# Fitting a nanobody to a charged helical surface

How does a protein grip a surface crowded with lysines and glutamates? These side chains are flexible and comfortable in water, and a binder that covers them has to make up for the water it displaces. That is the problem posed by our target, a bacterial four helix bundle protein.

Here is the target: MEKNNNTILRFREFPVYKDSRKFRKEVKQLSKDKFPKEELYSLQQQLWRALDSILLNIAEGSDKHSDKDFSHFLNISLGSLNEVVACLDCAFDDNYIEKEEHEKFIVDSEKIIRQLKAFLSKVRKDNKRG

And here is the starting nanobody: EVQLVESGGGLVQPGGSLRLSCAASGFSFRYFAMSWVRQAPGKGLEWVATITGITRYTDYVDSVKGRFTISRDNAKKSLYLQMNSLRAEDTAVYYCAKLNPKTREYDYRGQGTLVTVSS

This is the structural model for those sequences.
């Protein structure tokens, strides 16, 4: 992977942002493959909004002047990821997805949750974003 | 039941090329990252390369970067490893592997295919 020297859009280089983009694409494809059409404007719509919210709030927070504001948006991303997990649980409970599929995407979710929490912790301890 | 069958190994001279194939069945192939791992004679298992399911992002051990290319065909449930500029140290049994998400180990792999790089 080649490094990009574009500091204006730094959030695009954050590992958590890159991983969230991959995660979003994979979860959306799972839902397209497995969710019944009855869920298009119900569970699937909720899932897709939550997936978008993860990325958009990382981006939104990255342009803020204060660590408090950035922390706020990172917390919104974290909540959105919890919503994704809940949607996946519903899909599993309703037998739309297989056990191994559910476990795989829960593990992926946990990785991103840990990345967000670590990032949030770093942001809260820094007085300046160097 | 997860089944993985590797093929395409053989004897090749240094600098040569081989293409390994893996046929997969018994699981939802397109959603899972797949790996090639190898075991040289008398050595432990070494991770070689991984490709993600839907997004197809790749990663490689440093020693093979620029020489090996991992790829997949989700419609055919097949995984591939194109190996170029082969070296003696690439001699190993190559396994197509699926990571067990709970154990974080390569519990699911086939019988392997032998690659021998020798003059």
């Amino acid at each position: 992977m080649e490094k990009n020297n574009n500091t204006i859009l730094r959030f695009r280089e954050f590992p958590v942002y890159k991983d969230s983009r991959k995660f979003r694409k994979e979860v959306k494809q799972l839902s397209k493959d497995k969710f019944p059409k009855e869920e298009l404007y119900s569970l699937q719509q909720q899932l897709w909004r939550a997936l978008d919210s993860i990325l958009l709030n990382i981006a939104e927070g990255s342009d803020k002047h204060s660590d408090k504001d950035f922390s706020h948006f990172l917390n919104i991303s974290l909540g959105s990821l919890n919503e994704v997990v809940a949607c996946l649980d519903c899909a599993f409970d309703d037998n739309y997805i297989e056990k191994e599929e559910h476990e795989k995407f829960i593990v992926d979710s946990e990785k991103i949750i840990r990345q967000l929490k670590a990032f949030l912790s770093k942001v809260r301890k820094d007085n300046k974003r160097g | 039941e997860v089944q993985l069958v590797e093929s395409g190994g053989g004897l090749v001279q240094p600098g040569g090329s081989l293409r390994l194939s893996c046929a997969a069945s018994g699981f939802s192939f397109r959603y899972f990252a797949m790996s090639w791992v190898r075991q040289a004679p008398g050595k432990g298992l070494e991770w070689v390369a991984t490709i993600t399911g839907i997004t197809r992002y790749t990663d490689y051990v440093d020693s093979v970067k620029g020489r090996f290319t991992i790829s997949r065909d989700n419609a055919k449930k097949s995984l591939y490893l194109q190996m170029n500029s082969l070296r003696a140290e690439d001699t190993a049994v190559y396994y197509c592997a699926k990571l067990n998400p709970k154990t974080r180990e390569y519990d699911y792999r086939g019988q392997g295919t032998l690659v021998t790089v020798s003059s």

Every structure and binding verdict here comes from a computed prediction, not a measurement. Residues are numbered sequentially along each chain, without an antibody scheme. We make each candidate by substitution in the incumbent, the best design so far. At first that is the starting nanobody, which cannot be placed on the target with confidence.

## R30Y, Y31F and Y57F

The binder with R30Y, Y31F and Y57F is predicted to underperform the incumbent. These substitutions make its first two binding loops, CDR1 and CDR2, less polar. Neither design has a reliable pose, so contacts cannot tell us why.

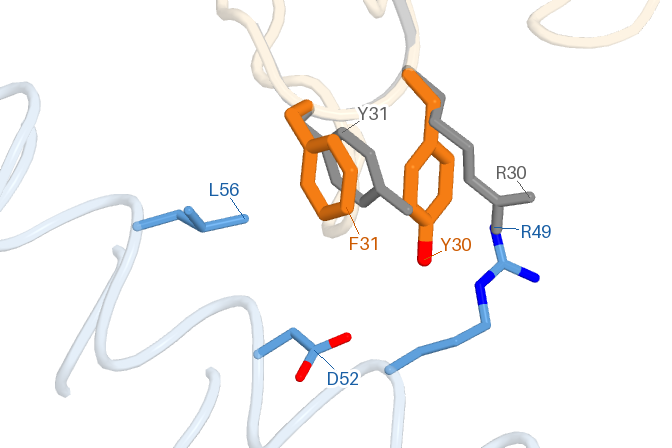
Y31F and R30Y, with the old binder laid onto the new pose, showing old side chains in gray, new ones in orange and target Arg49, Asp52 and Leu56 in blue. Dashes in these pictures mark polar contacts in a single prediction; the text follows the consensus of the predictions, so the two can differ.

## F27Y, Y31W and Y57F

F27Y, Y31W and Y57F in the binder, when compared with the incumbent, produce looser predicted binding. Each trades one aromatic side chain for another in the same loops. The placement stays uncertain, leaving us no contacts to interpret.

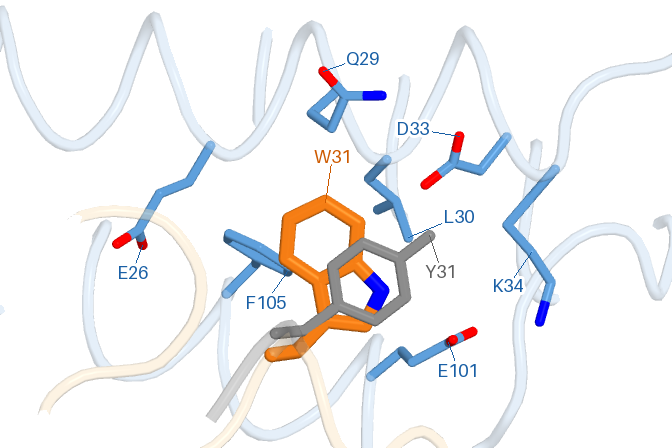
Y31W among target residues including Leu30, Asp33, Glu101 and Phe105.

## T55I

Against this target, the T55I variant is expected to be a worse binder than the incumbent. Isoleucine keeps threonine's branched shape in CDR2 but gives up its hydroxyl. With no dependable pose before or after, the loss goes unexplained.

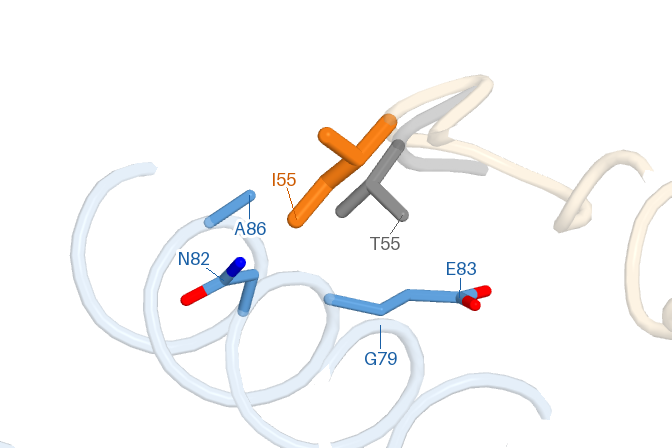
T55I, with the old binder laid onto the new pose, near target Gly79, Asn82, Glu83 and Ala86.

## Y31R, I54L and Y57G

We set the Y31R, I54L and Y57G variant against the incumbent, and its predicted binding is judged worse. CDR1 trades a ring for a positive charge, while CDR2 loses a ring and reshapes a hydrophobic side chain. Again, no trustworthy interface emerges.

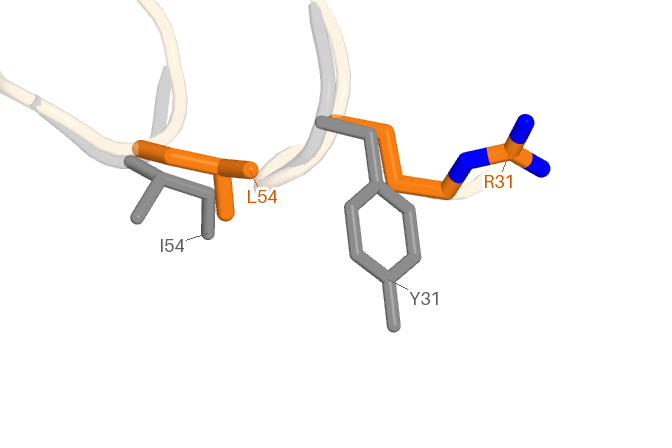
Y31R and I54L, with the old binder laid onto the new pose and no target residue close enough to draw.

## Y57D

The binder with Y57D is predicted to outbind the incumbent by a wide margin. With tyrosine at this CDR2 position the pose is unresolved; with aspartate we see a salt bridge to the target's Lys22. A short carboxylate meeting a positive amine plausibly helps fix the binder in one orientation. This candidate becomes the incumbent.

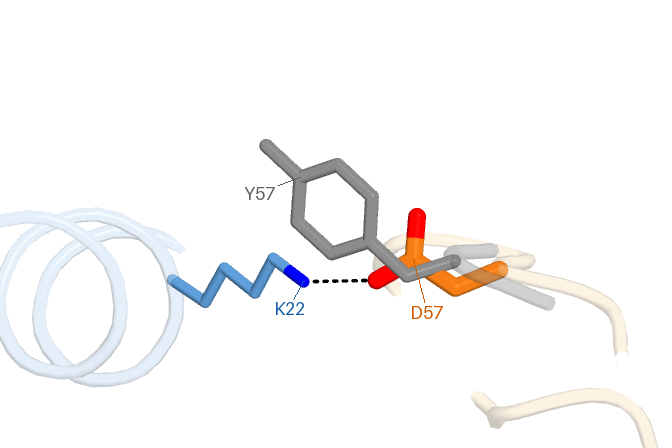
Y57D beside the target's Lys22.

## D57S

D57S in the binder produces looser modelled binding than the incumbent's. Serine only grazes the target's Lys22, and a new hydrogen bond from binder Thr55 to target Glu26 does not make up for the lost salt bridge. Since serine is also small and polar, we can infer that the charge itself matters. Asp57 stays.

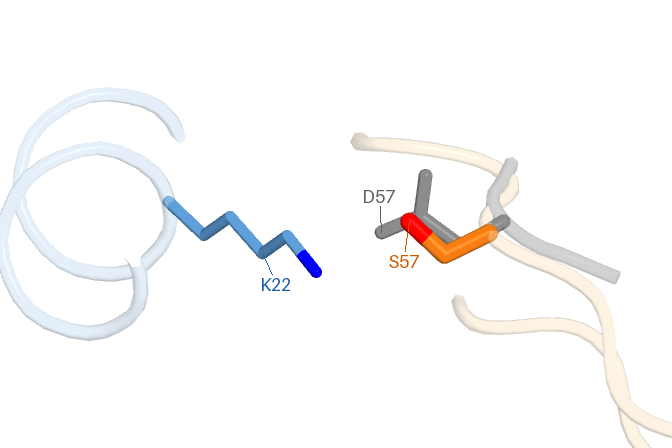
D57S beside the target's Lys22.

## R30E, A33M and D107E

For this target, the R30E, A33M and D107E variant is expected to be a far worse binder than the incumbent. Binder Arg30 in CDR1 rests against target Gln29 and pairs with target Asp33, whereas binder Ala33 and Asp107 make no lasting contact. The candidate has no reliable pose. Repulsion between the new Glu30 and that target aspartate is a reasonable suspect, though the substitutions are not tested separately.

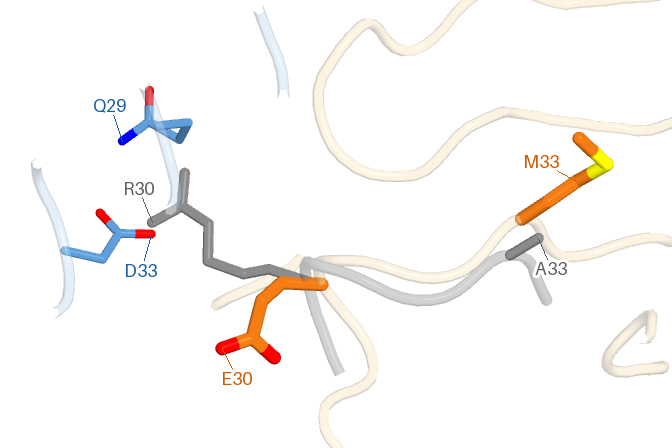
R30E and A33M, with target Gln29 and Asp33.

## A33E, T55I and R56L

We weigh the A33E, T55I and R56L variant against the incumbent, and its predicted binding is judged far better. Binder Thr55 lies against target Lys22 and Glu26; Ile55 keeps both and also reaches target Lys25. Lysine has a long hydrocarbon stem, which can offer isoleucine a nonpolar surface.

Binder positions 33 and 56 make no steady contact before or after, although their substitutions make the nanobody more negative. We cannot divide the credit, and remember that T55I alone fares worse in the starting design. All three are carried forward.

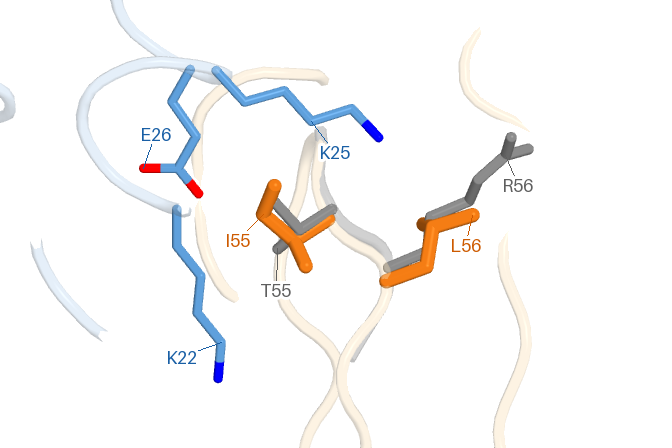
T55I and R56L, with target Lys22, Lys25 and Glu26.

## F27H, Y31Q and F32E

The binder with F27H, Y31Q and F32E is predicted to fall far short of the incumbent. Consider what these CDR1 rings do. Binder Tyr31 nestles against target Leu30, Asp33, Glu101 and Phe105, with a hydrogen bond to that aspartate and a backbone hydrogen bond to target Lys104. Binder Phe32 leans on target Glu100 and Lys104, while binder Phe27 only brushes that glutamate. With polar replacements the pose becomes uncertain, probably because so much packing is removed.

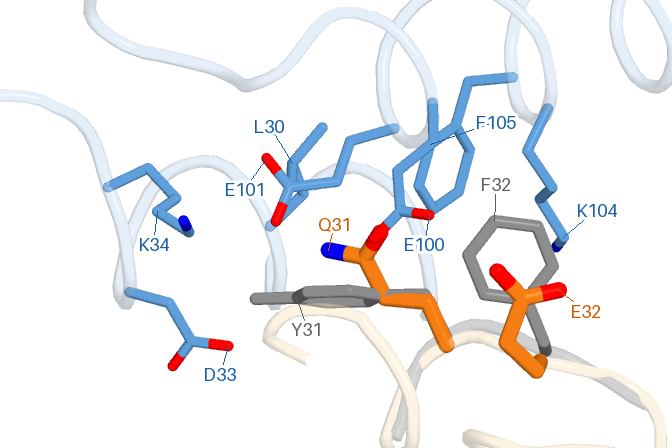
Y31Q and F32E, laid onto the earlier design's pose, with target residues including Leu30, Asp33, Glu100 and Lys104.

## I55E

I55E in the binder, compared with the incumbent, produces much looser predicted binding. Glutamate still lies along target Lys22 and Lys25, and even forms a salt bridge with the latter, but it loses isoleucine's contact with target Glu26. That neighbouring acid, and the cost of drawing a carboxylate out of water, may outweigh the new pairing. A salt bridge has to be judged with its surroundings.

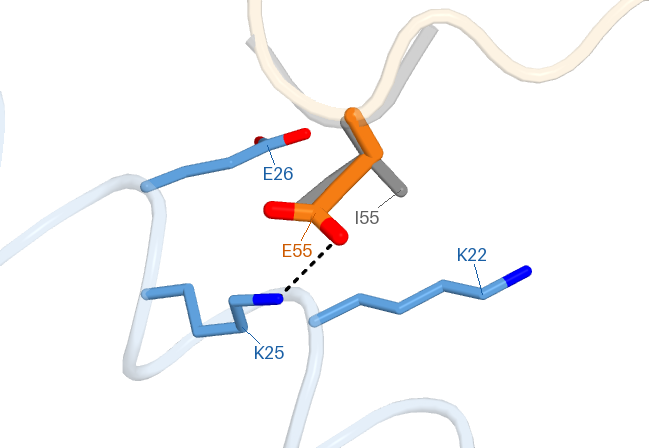
I55E, with target Lys22, Lys25 and Glu26.

## F27A, Y31S and F32A

Against this target, the F27A, Y31S and F32A variant is expected to be a much worse binder than the incumbent. Small side chains replace the same CDR1 rings, and the binder can no longer be placed reliably. Serine and alanine presumably cannot cover the patch around target Leu30, Lys104 and Phe105. This argues for the rings as a group, without showing that each is needed.

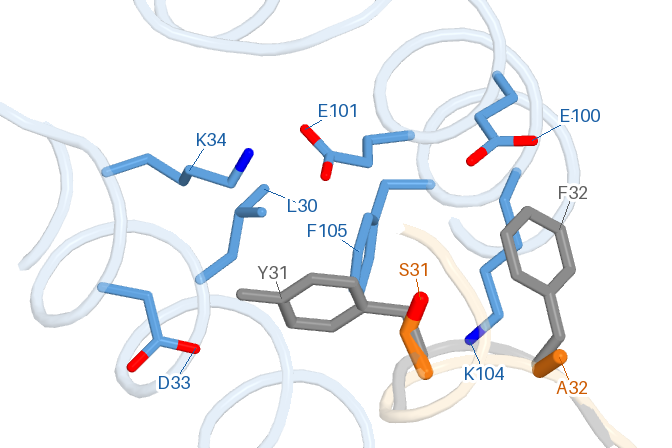
Y31S and F32A, laid onto the earlier design's pose, with target residues including Leu30, Glu100, Lys104 and Phe105.

## S28R, R30K and I55Y

We compare the S28R, R30K and I55Y variant with the incumbent, and its computed binding is judged far worse. In the incumbent, Ser28 hydrogen bonds to target Glu100 and Glu101, Arg30 pairs with target Asp33, and Ile55 sits against target Lys22, Lys25 and Glu26. Arginine might seem a natural partner for those first two glutamates, yet the candidate finds no convincing pose. Added bulk at binder position 28 or 55 could be responsible, but we cannot isolate it.

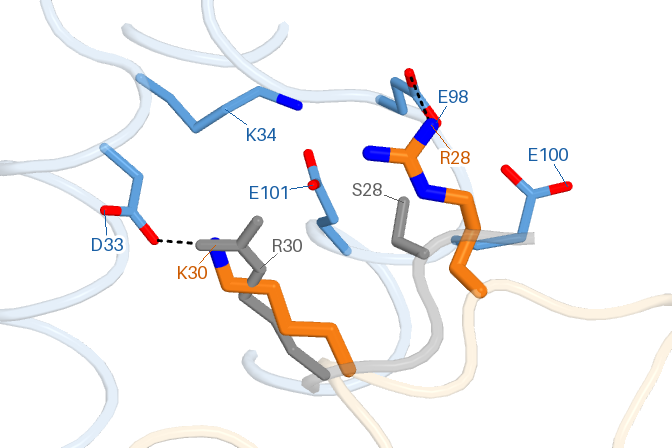
S28R and R30K, with target residues including Asp33, Glu100 and Glu101.

## F27G, R30N and K102V

The binder with F27G, R30N and K102V is predicted to outbind the incumbent. Its Gly27 skims target Glu100, just as phenylalanine does. Its Asn30 gives up the salt bridge to target Asp33 for a glancing contact. In CDR3, its Val102 just reaches target Val107, where lysine has no steady partner.

These contacts hardly explain a gain, but there are changes elsewhere. Binder Lys98 gains a salt bridge to target Glu100, binder Ser28 trades a hydrogen bond to that glutamate for packing, and binder Phe32 now meets target Glu101. Perhaps the loops settle more favorably, though no single substitution can claim that. All three enter the new incumbent.

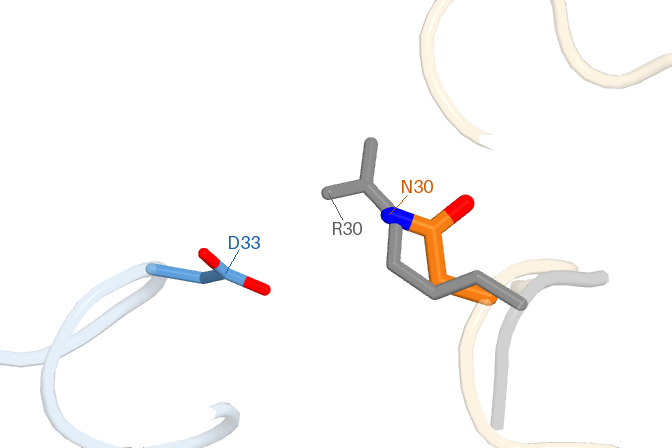
R30N beside the target's Asp33.

## V102D

V102D in the binder produces far looser predicted binding than the incumbent's. Valine's light touch on target Val107 gives way to a carboxylate close to target Glu103, and the two probably repel. Contacts also change in CDR1: binder Ser28 loses its packing against target Glu100, and binder Tyr31 loses its backbone hydrogen bond to target Lys104.

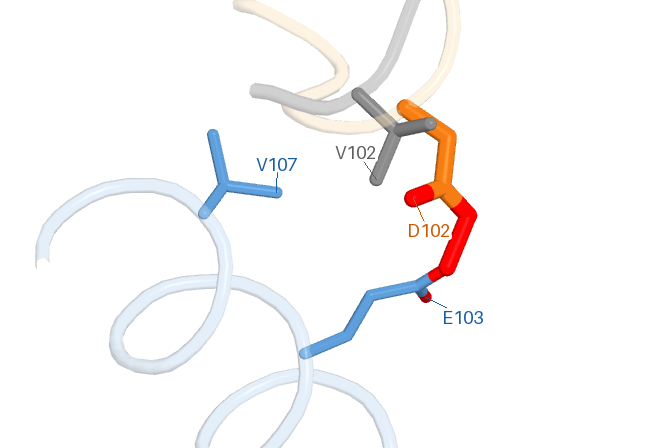
V102D, with target Glu103 and Val107.

## S28T

For this target, the S28T variant is expected to be a worse binder than the incumbent. Threonine keeps serine's packing against target Glu100 and Glu101, and the hydrogen bond to the latter. What disappears is the backbone hydrogen bond to target Glu100, suggesting that the extra methyl group nudges CDR1 out of position.

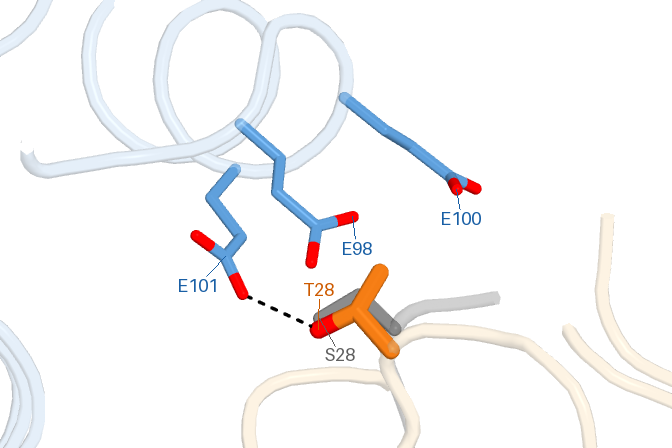
S28T, with target Glu98, Glu100 and Glu101.

## I54H

We set the I54H variant against the incumbent, and its modelled binding is judged far worse. Binder Ile54 in CDR2 fits against target Glu26 and Gln29. Histidine keeps the glutamine contact but exchanges packing against the glutamate for a backbone hydrogen bond. A flat, polar ring seems a poor replacement for branched hydrocarbon here.

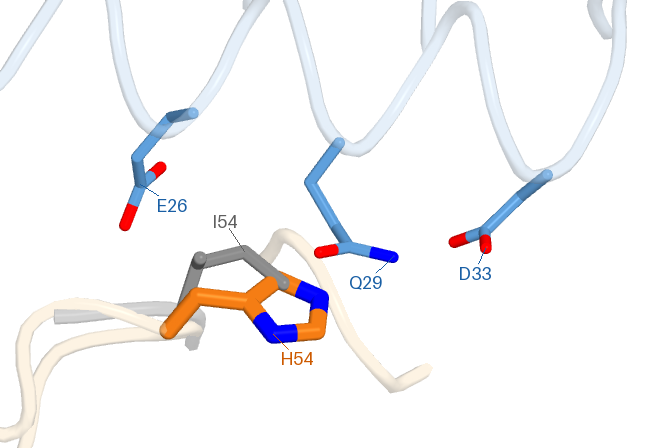
I54H, with target Glu26, Gln29 and Asp33.

## F32Y

The binder with F32Y is predicted to underperform the incumbent badly. Tyrosine adds hydrogen bonds to the backbone of target Glu100 and Glu101, and still rests on target Glu100 and Lys104. However, it loses phenylalanine's packing against target Glu101, while binder Ser28 loses its packing against target Glu100. Making room for the hydroxyl apparently costs more than its bonds return.

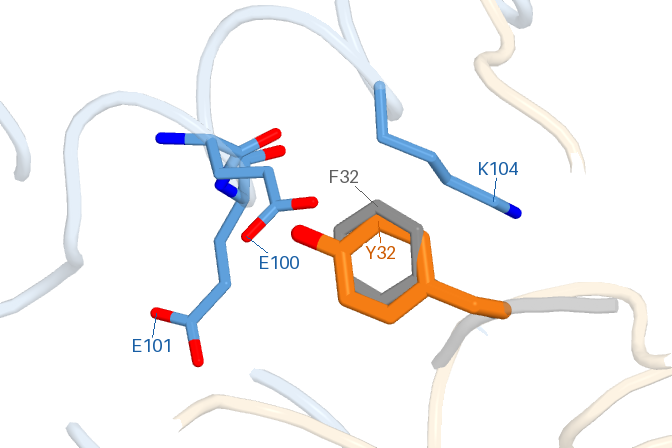
F32Y, with target Glu100, Glu101 and Lys104.

## Y31H, I55E and K98R

Y31H, I55E and K98R in the binder, compared with the incumbent, produce much looser predicted binding. Together they alter the binder's Tyr31 contact with target Leu30 and Phe105, its Ile55 packing and its Lys98 salt bridge to target Glu100, and no credible pose remains. I55E is unfavorable alone in an earlier incumbent, so we learn little about the other two.

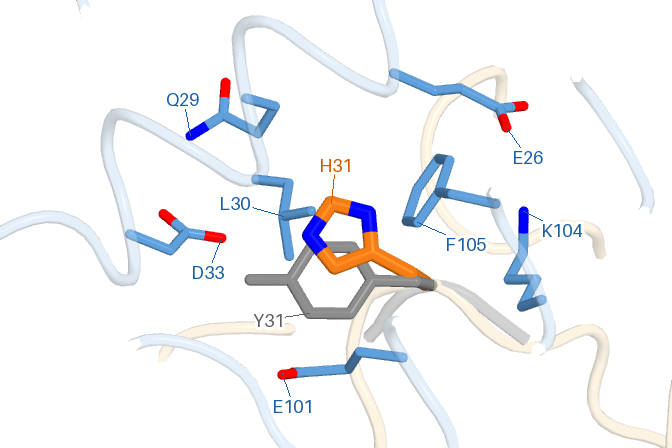
Y31H among target residues including Leu30, Asp33, Glu101 and Phe105.

## What this target wants from a binder

The best design overall carries F27G, R30N, A33E, T55I, R56L, Y57D and K102V. It is predicted to bind far better than the start, with a confidently modelled interface.

Here is its sequence: EVQLVESGGGLVQPGGSLRLSCAASGGSFNYFEMSWVRQAPGKGLEWVATITGIILDTDYVDSVKGRFTISRDNAKKSLYLQMNSLRAEDTAVYYCAKLNPVTREYDYRGQGTLVTVSS

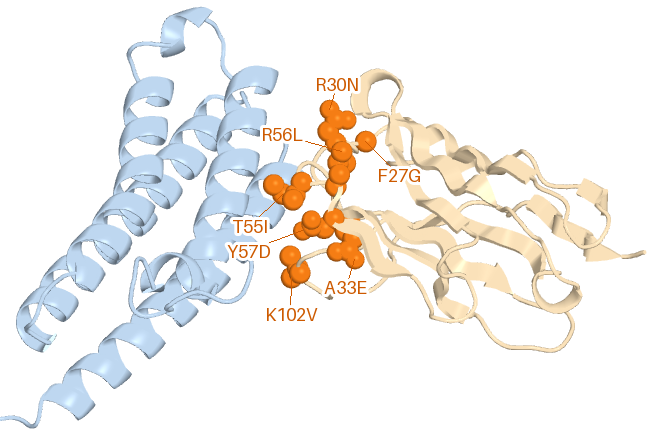
The final complex, with the target pale blue, the binder pale orange and side chains that differ from the start as orange spheres.

The predictions favor close packing supported by well-placed charges. In the binder's CDR1, they favor small, hydrogen-bonding Ser28 beside target Glu100 and Glu101, aromatic Tyr31 against target Leu30, Asp33 and Phe105, and the plain ring of Phe32 across those glutamates and target Lys104. In its CDR2, they favor aliphatic Ile54 and Ile55 along the target helix from Lys22 to Gln29, with acidic Asp57 meeting target Lys22. In its CDR3, Lys98 pairs with target Glu100 and Pro101 rests on target Lys104, although neither is tested alone.

The predictions disfavor acids at binder positions 55 and 102, extra bulk at 28, and stripping CDR1 of its rings. They also warn against buying polar contacts with packing: binder Glu55, His54 and Tyr32 each gain a salt bridge or hydrogen bonding, give up some close fit, and are expected to bind far worse. Even on this highly charged surface, the favored design lays nonpolar side chains against the target's lysines and glutamates.